# Side-chain changes in a minibinder against a DUF1659 protein

The target was a DUF1659 domain-containing protein from Eubacteriales, possibly a single domain of it, and the binder was a helical miniprotein of 79 residues.

Target sequence: MPVVASAKDTVMVVTYQIGLTAQGSPKLSQHSFPNVKSTSSDQDVYDVAAALYGLQDYPLISVRRDNRVDLTQ

Starting binder: SDYLEELKKEVEKLPPKKRKKAGNVVKRAEKTPPEKIKKAAKKLNEAFPGAPGAEEAEDEDEATALRVAIMALRIALQQ

The predicted pose of the binder on its target:
């Protein structure tokens, strides 16, 4: 029997800069956005994060997409 | 546009402690081209079903723009 992959949860994790560390490196923070539709394109996920953080005081550093998938037979 | 007026109404409901942070979101929204917000709102609806704020705008583009603004406001208040 073939293994079937079933998409479950997708979380968008945004990293943004809130300042500098004592050593002068970027001081980073994250915000997780659960309940992302699993069929959303990577481009759409990124563009949403960029628009939301375009309205924030802290610059966007990166966007991560965490996809959970169940494997069953 | 009407979505900015609705956003400002939401900010006025906030406690005074939170209004400065929320006001910065309004200022950035005022400087952002509406087409950019509306494009992002369409993508938000596809990526995050059930985003708040849609029911209060006069047309579909305004309702979707309000969703982006409300979500950005909630992010700012959580930081």
């Amino acid at each position: 029997m073939p293994v079937v992959a079933s998409a479950k949860d997708t979380v968008m994790v945004v990293t943004y800069q809130i300042g500098l560390t004592a050593q002068g490196s970027p001081k980073l923070s994250q915000h997780s956005f659960p309940n992302v539709k699993s069929t959303s394109s990577d481009q759409d996920v990124y563009d949403v994060a960029a628009a939301l953080y375009g309205l924030q005081d802290y610059p966007l550093i990166s966007v991560r997409r965490d996809n959970r998938v169940d494997l069953t037979q | 546009s009407d979505y900015l007026e609705e956003l400002k109404k939401e900010v006025e409901k906030l406690p005074p402690k939170k209004r400065k942070k929320a006001g910065n979101v309004v200022k950035r929204a005022e400087k952002t081209p509406p087409e950019k917000i509306k494009k992002a709102a369409k993508k938000l609806n596809e990526a995050f079903p059930g985003a708040p704020g849609a029911e209060e705008a006069e047309d579909e583009d305004e309702a979707t723009a309000l969703r982006v603004a409300i979500m950005a406001l909630r992010i700012a208040l959580q930081q």

All structures and binding effects described here were computed rather than measured.

In the starting model, the site had a hydrophobic center that included target Phe33, Val48, Leu52 and Leu55, covered by binder Ile37, Leu44, Phe48, Met71, Ala72 and Ile75. At its acidic edges, binder Lys43 formed salt bridges with target Asp44 and Asp47, and binder Arg28 formed one with target Asp57. Each mutant was made from the best design so far, called the incumbent, and compared with it.

## A72W

In mutant A72W, predicted target binding was greatly diminished. Binder Ala72, in helix 4, had rested against target Leu55 and made a backbone hydrogen bond to target Gln56. With tryptophan there, the binder could not be placed reliably. The indole ring was probably too large for a space occupied by a methyl group.

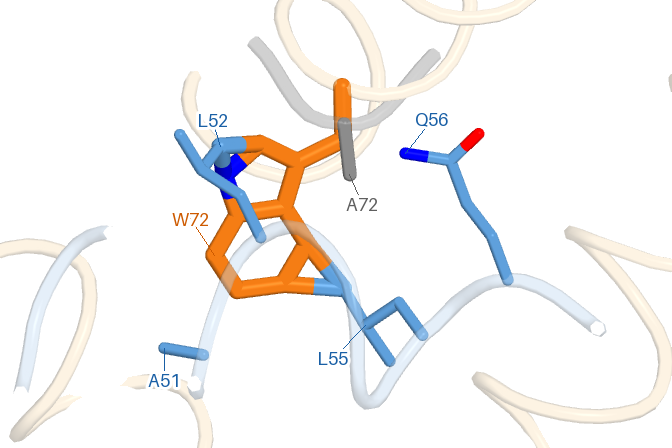
A72W is shown with the old side chain in gray, the new one in orange, and target Ala51, Leu52, Leu55 and Gln56 in blue. Only one of the repeated predictions is pictured each time, with dashes for its possible hydrogen bonds; the discussion ignores those that don't recur across predictions.

## A72S

The prediction marked A72S as probably a worse binder. Again, no dependable binding geometry emerged. Serine is only a little larger than alanine, so bulk alone seemed an insufficient explanation, and its hydroxyl may have been costly to bury beside target Leu55. Together, the two mutants suggested that this arrangement needed a residue both small and nonpolar at position 72.

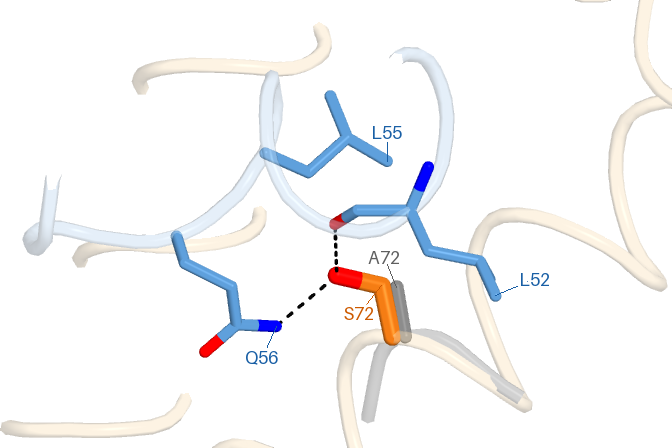
A72S is shown with target Leu52, Leu55 and Gln56.

## A76S

The change modeled here was A76S, and it appeared to impair binding. Both alanine and serine at this helix 4 position only grazed target Gln56, but neighboring binder Ile75 lost its packing against that residue. Serine favors helices less than alanine does and may have loosened this end of the helix.

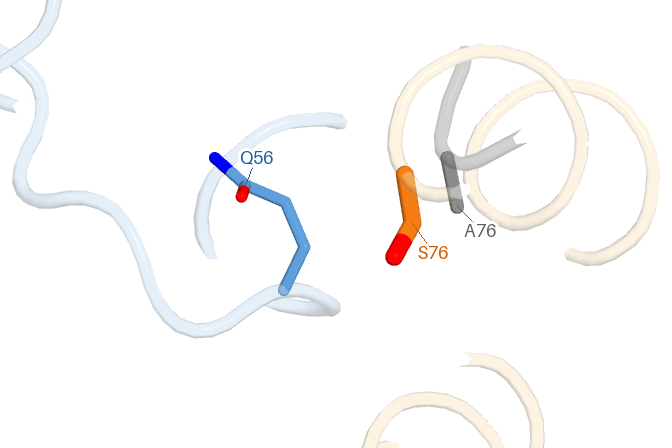
A76S is shown with target Gln56.

## L44Y

Mutant L44Y had diminished predicted binding. Tyrosine retained the contact that binder Leu44, in helix 3, had made with target Val48. Elsewhere, binder Asn24 and Ile37 lost their packing on target Asp57 and Leu55, respectively, and the backbone hydrogen bond from binder Ala72 to target Gln56 disappeared. Accommodating the larger ring may have displaced other parts of the interface.

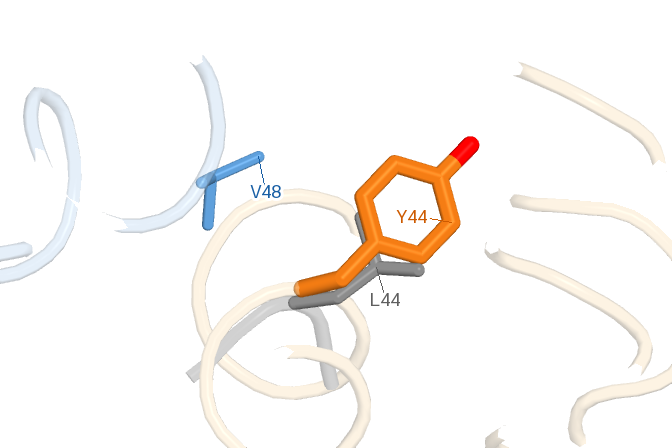
L44Y is shown with target Val48.

## P49E

P49E was predicted to be a far better binder, and it became the incumbent. Binder Pro49, in the loop after helix 3, had lain against target Lys37. Glutamate kept that contact and added a backbone-to-backbone hydrogen bond with target Asn35. Proline lacks an amide hydrogen and restricts the main chain, so its removal may have mattered as much as the new charge.

The binder also shifted on the target. Binder Glu46 and Ala47 gained backbone hydrogen bonds to target Lys37 and Ser40, respectively, and binder Glu62 gained a hydrogen bond to target Tyr16. Binder Met71 left target Phe33 and Leu52, and binder Asn24 stopped packing against target Asp57. The benefit may therefore have come from the new arrangement as a whole.

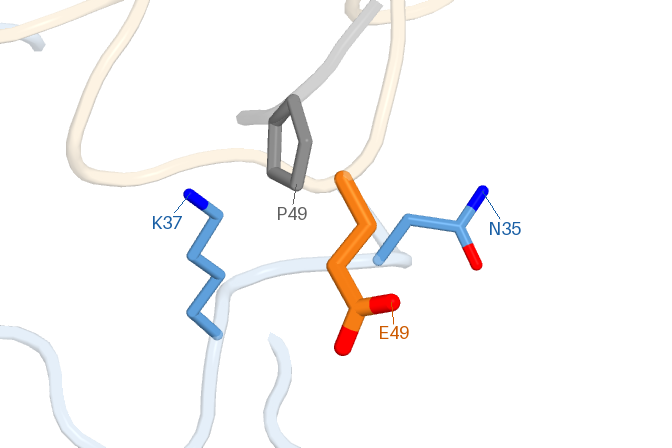
P49E is shown with target Asn35 and Lys37.

## L73G

When L73G was modeled, it appeared to impair binding. In the new incumbent, binder Leu73 of helix 4 sat against target Leu52, whereas glycine made no lasting contact. Binder Ile37 also lost target Leu55, although binder Leu44 reached target Leu52 and binder Glu62 engaged target His31. Glycine probably both removed useful hydrophobic surface and weakened the helix.

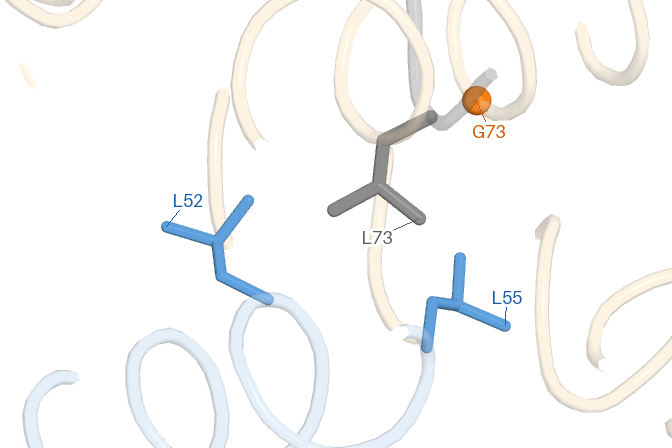
L73G is shown with target Leu52 and Leu55.

## A69I

In mutant A69I, computed target binding was diminished. Binder Ala69, in helix 4, had touched target Leu55, and isoleucine reached target Leu52 and Gln56 as well. New contacts formed elsewhere too, but binder Lys43 lost its packing against target Asp44. The branched side chain may have acted as a wedge, touching more residues while spoiling the overall fit.

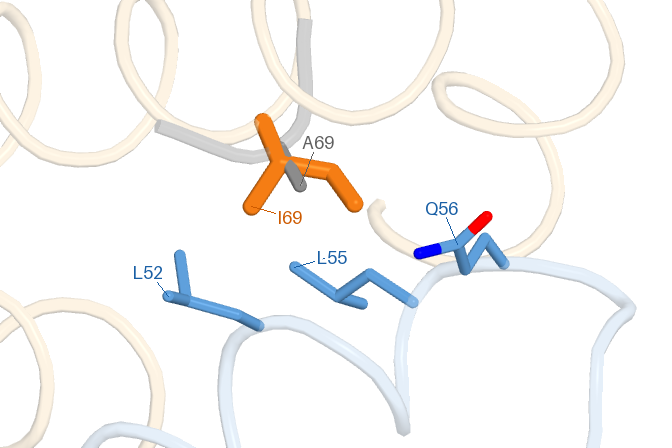
A69I is shown with target Leu52, Leu55 and Gln56.

## D2S

The prediction marked D2S as probably a neutral change, and it was not kept. Neither aspartate nor serine at this position in binder helix 1 made a persistent target contact, so the lost charge presumably mattered little to the interface.

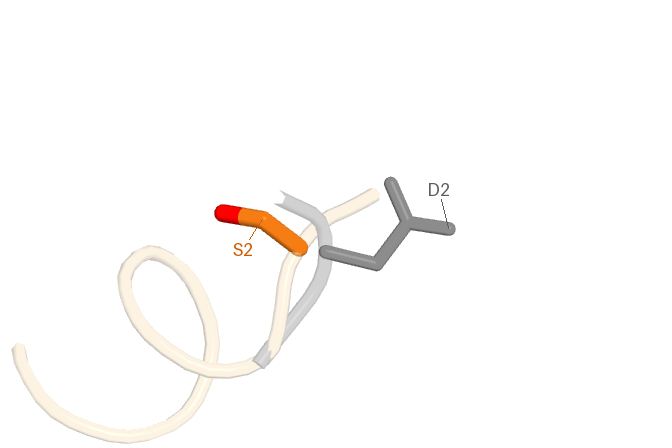
D2S is shown with no target residue near enough to draw.

## E5D

The change modeled in this case was E5D, which appeared to leave binding unaffected. It shortened an acidic side chain in binder helix 1 while preserving the charge. Neither residue engaged the target steadily, and the incumbent stood.

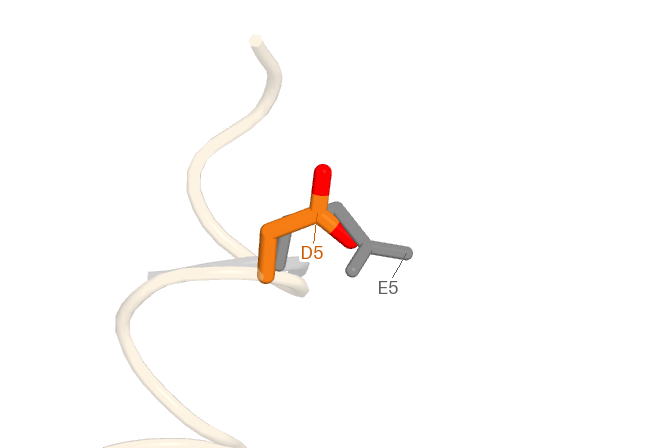
E5D is shown with no target residue within drawing range.

## A29I

Mutant A29I preserved predicted binding at about the same level and was not adopted. Binder Ala29, in helix 2, had only brushed target Leu55, whereas isoleucine packed against it, and binder Arg28 and Glu62 gained hydrogen bonds. However, binder Ile37 lost its own contact with Leu55, suggesting that one hydrophobic partner had simply replaced another.

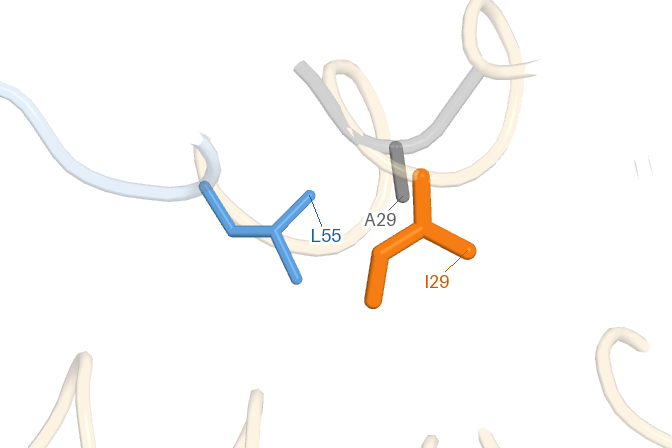
A29I is shown with target Leu55.

## K21R

By prediction, K21R was probably neutral, and lysine was retained. Binder Lys21, in helix 2, had formed a salt bridge with target Asp57, but arginine found no stable partner. Binder Phe48 meanwhile gained a contact with target Asn35. The bridge may have been worth little, as is common for ion pairs that compete with water.

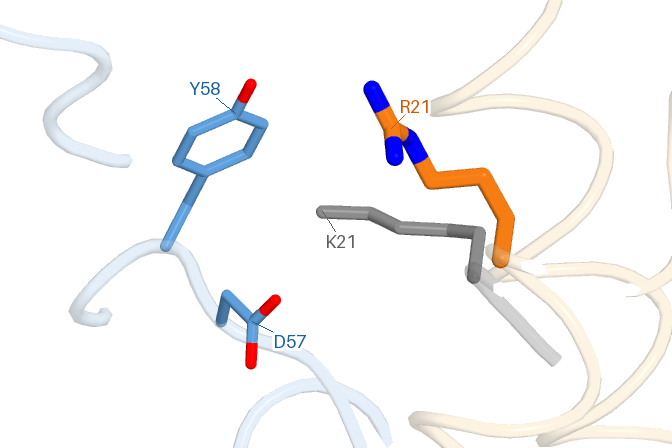
K21R is shown with target Asp57 and Tyr58.

## A54L

Modeling of A54L indicated essentially unaffected binding. Binder Ala54, in the loop before helix 4, had made glancing contact with target His31, and leucine made no consistent contact at all. Binder Phe48 and Glu49 gained packing against target Asn35 without evident benefit, and the change was set aside.

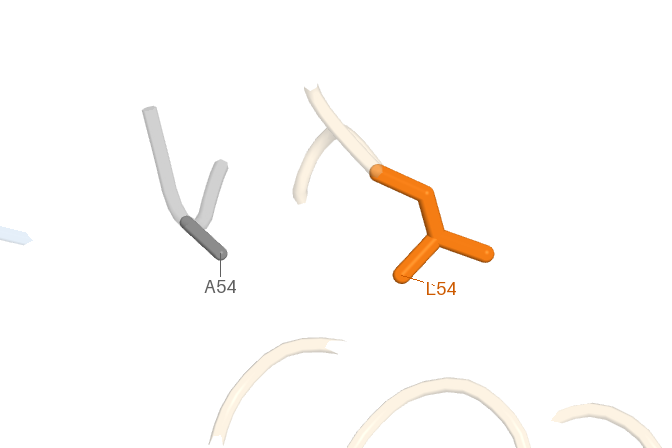
A54L is shown with the old binder superimposed on the new pose and no target residue near enough to draw.

## A69T

For mutant A69T, predicted binding was diminished. Threonine added target Leu52 to the Leu55 contact made by binder Ala69, and binder Lys43 again lost its packing against target Asp44. Since polar threonine and nonpolar isoleucine both fared worse, size or branching seemed a likelier cause than polarity.

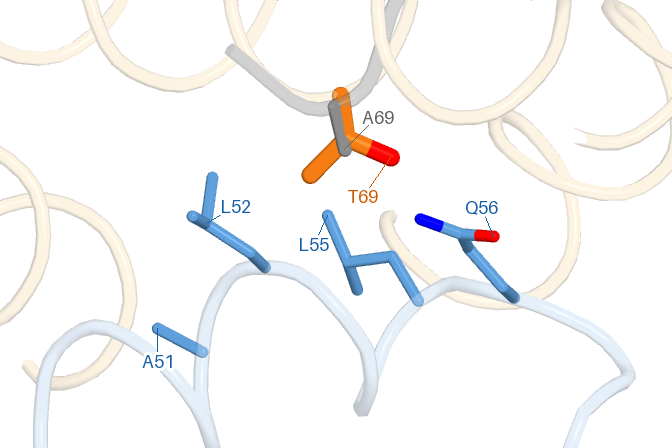
A69T is shown with target Ala51, Leu52, Leu55 and Gln56.

## A54T

A54T was computed to be a roughly neutral change and was not carried forward. Threonine, like alanine, scarcely reached target His31. Taken with A54L, this suggested a tolerant binder loop position that contributed little to the interface.

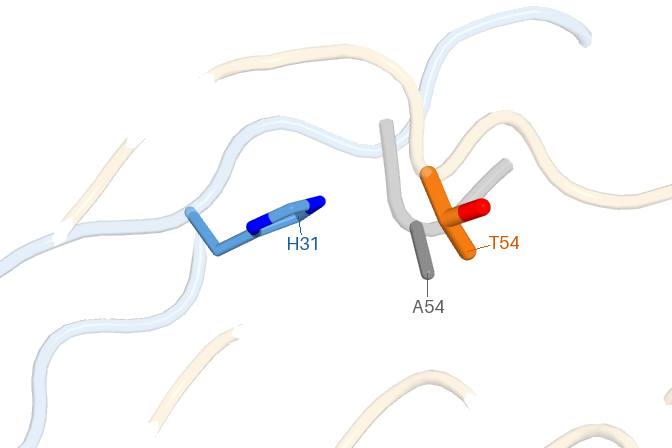
A54T is shown with target His31.

## A69V

The next change modeled was A69V, and it appeared to impair binding. Valine touched target Leu52 as well as Leu55, while binder Phe48 and Glu62 gained contacts. Nothing was lost elsewhere, so the contacts did not explain the result. In particular, disturbance of binder Lys43 could not account for every setback at position 69.

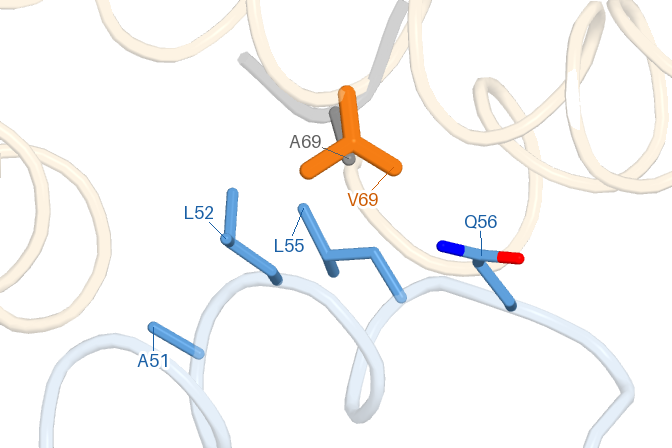
A69V is shown with target Ala51, Leu52, Leu55 and Gln56.

## E35K

In mutant E35K, predicted target binding was enhanced, and the change joined P49E in a new incumbent. Neither residue at this position in binder helix 3 held a steady target contact. Farther away, binder Glu62 gained packing against target Ile18 and a hydrogen bond to target Ser29. Reversing the charge may have improved long-range attraction to the acidic edges of the site, but no direct contact established this.

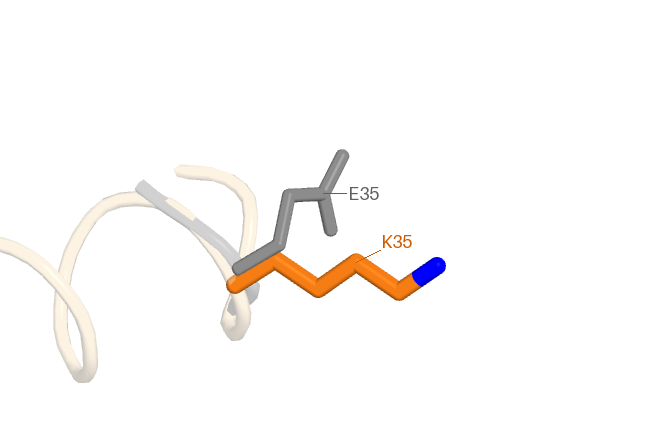
E35K is shown with no target residue close enough to include.

## A69L

The prediction marked A69L as probably a worse binder. Leucine contacted target Leu52 in addition to Leu55, and binder Lys21, Val25 and Thr32 gained packing. In helix 3, however, binder Lys43 lost both its packing and its salt bridge with target Asp44, and binder Leu44 left target Val48. Leucine suits helices and has no branch at its beta carbon, so the simplest inference from all four replacements was that they were too large.

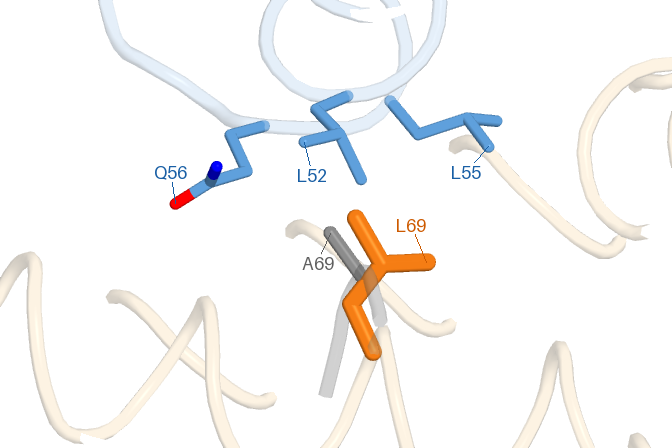
A69L is shown with target Leu52, Leu55 and Gln56.

## L73K

When L73K was modeled, it appeared to impair binding severely. Lysine did not maintain the contact of binder Leu73 with target Leu52, and binder Glu62 lost its interactions with target Ile18 and Ser29. Both glycine and lysine thus gave up the same hydrophobic contact, and lysine probably added the penalty of bringing a charge to a nonpolar surface.

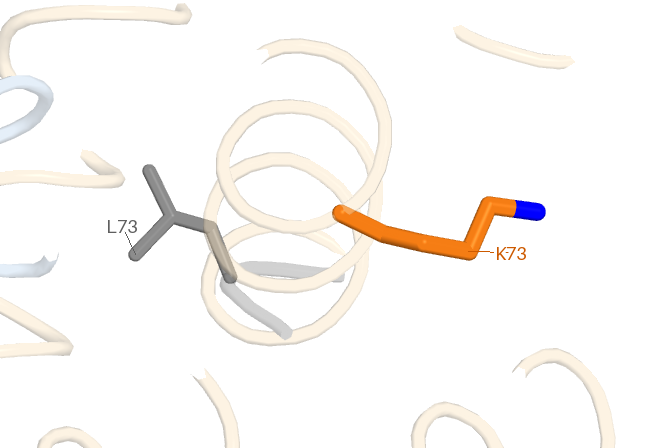
L73K is shown with the old binder overlaid on the new pose and no target residue near enough to draw.

## The resulting design: P49E+E35K

The best design overall was P49E+E35K. It was predicted to bind far better than the starting design, and its interface was modeled with confidence.

Final binder: SDYLEELKKEVEKLPPKKRKKAGNVVKRAEKTPPKKIKKAAKKLNEAFEGAPGAEEAEDEDEATALRVAIMALRIALQQ

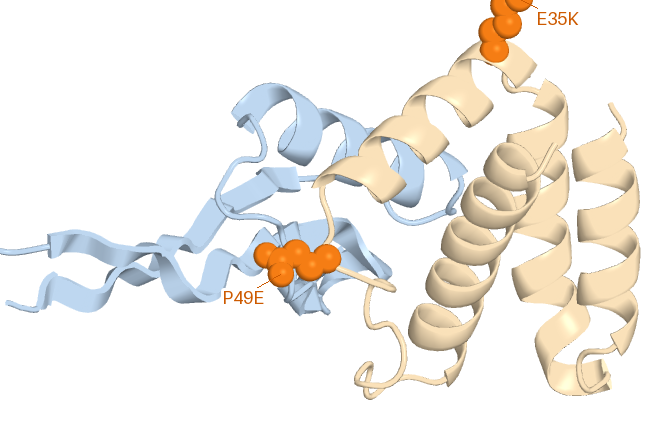
The whole complex is shown with the target in pale blue, the binder in pale orange, and the side chains changed by P49E+E35K as orange spheres.

## What this target wants from a binder

The predictions favored close nonpolar packing over the center of the site. In the final model, binder Leu73 met target Leu52, binder Leu44 met target Val48, and binder Val25, Ile37 and Ala69 gathered around target Leu55. Binder Phe48 covered target Met12, Phe33 and Val36, while binder Leu66 lay against target His31 and Phe33.

Polar contacts surrounded this center, although most were not tested individually. Binder Lys43 paired with target Asp44 and Asp47, binder Arg28 paired with target Asp57, and binder Glu62 made hydrogen bonds to target Tyr16 and Ser29. The predictions preferred glutamate to proline at binder position 49, where the loop and the end of helix 3 made backbone hydrogen bonds to target Asn35, Lys37 and Ser40. They also preferred lysine to glutamate at binder position 35, outside the contact surface.

The predictions disfavored enlarging binder Ala69, replacing Leu44 with tyrosine, and exchanging Leu73 for glycine or lysine. In the starting arrangement, they also disfavored tryptophan or serine at position 72 and serine at 76. Added contacts alone were a poor guide, and the favored binder combined a snug hydrophobic center with a backbone able to pair with the target's loop.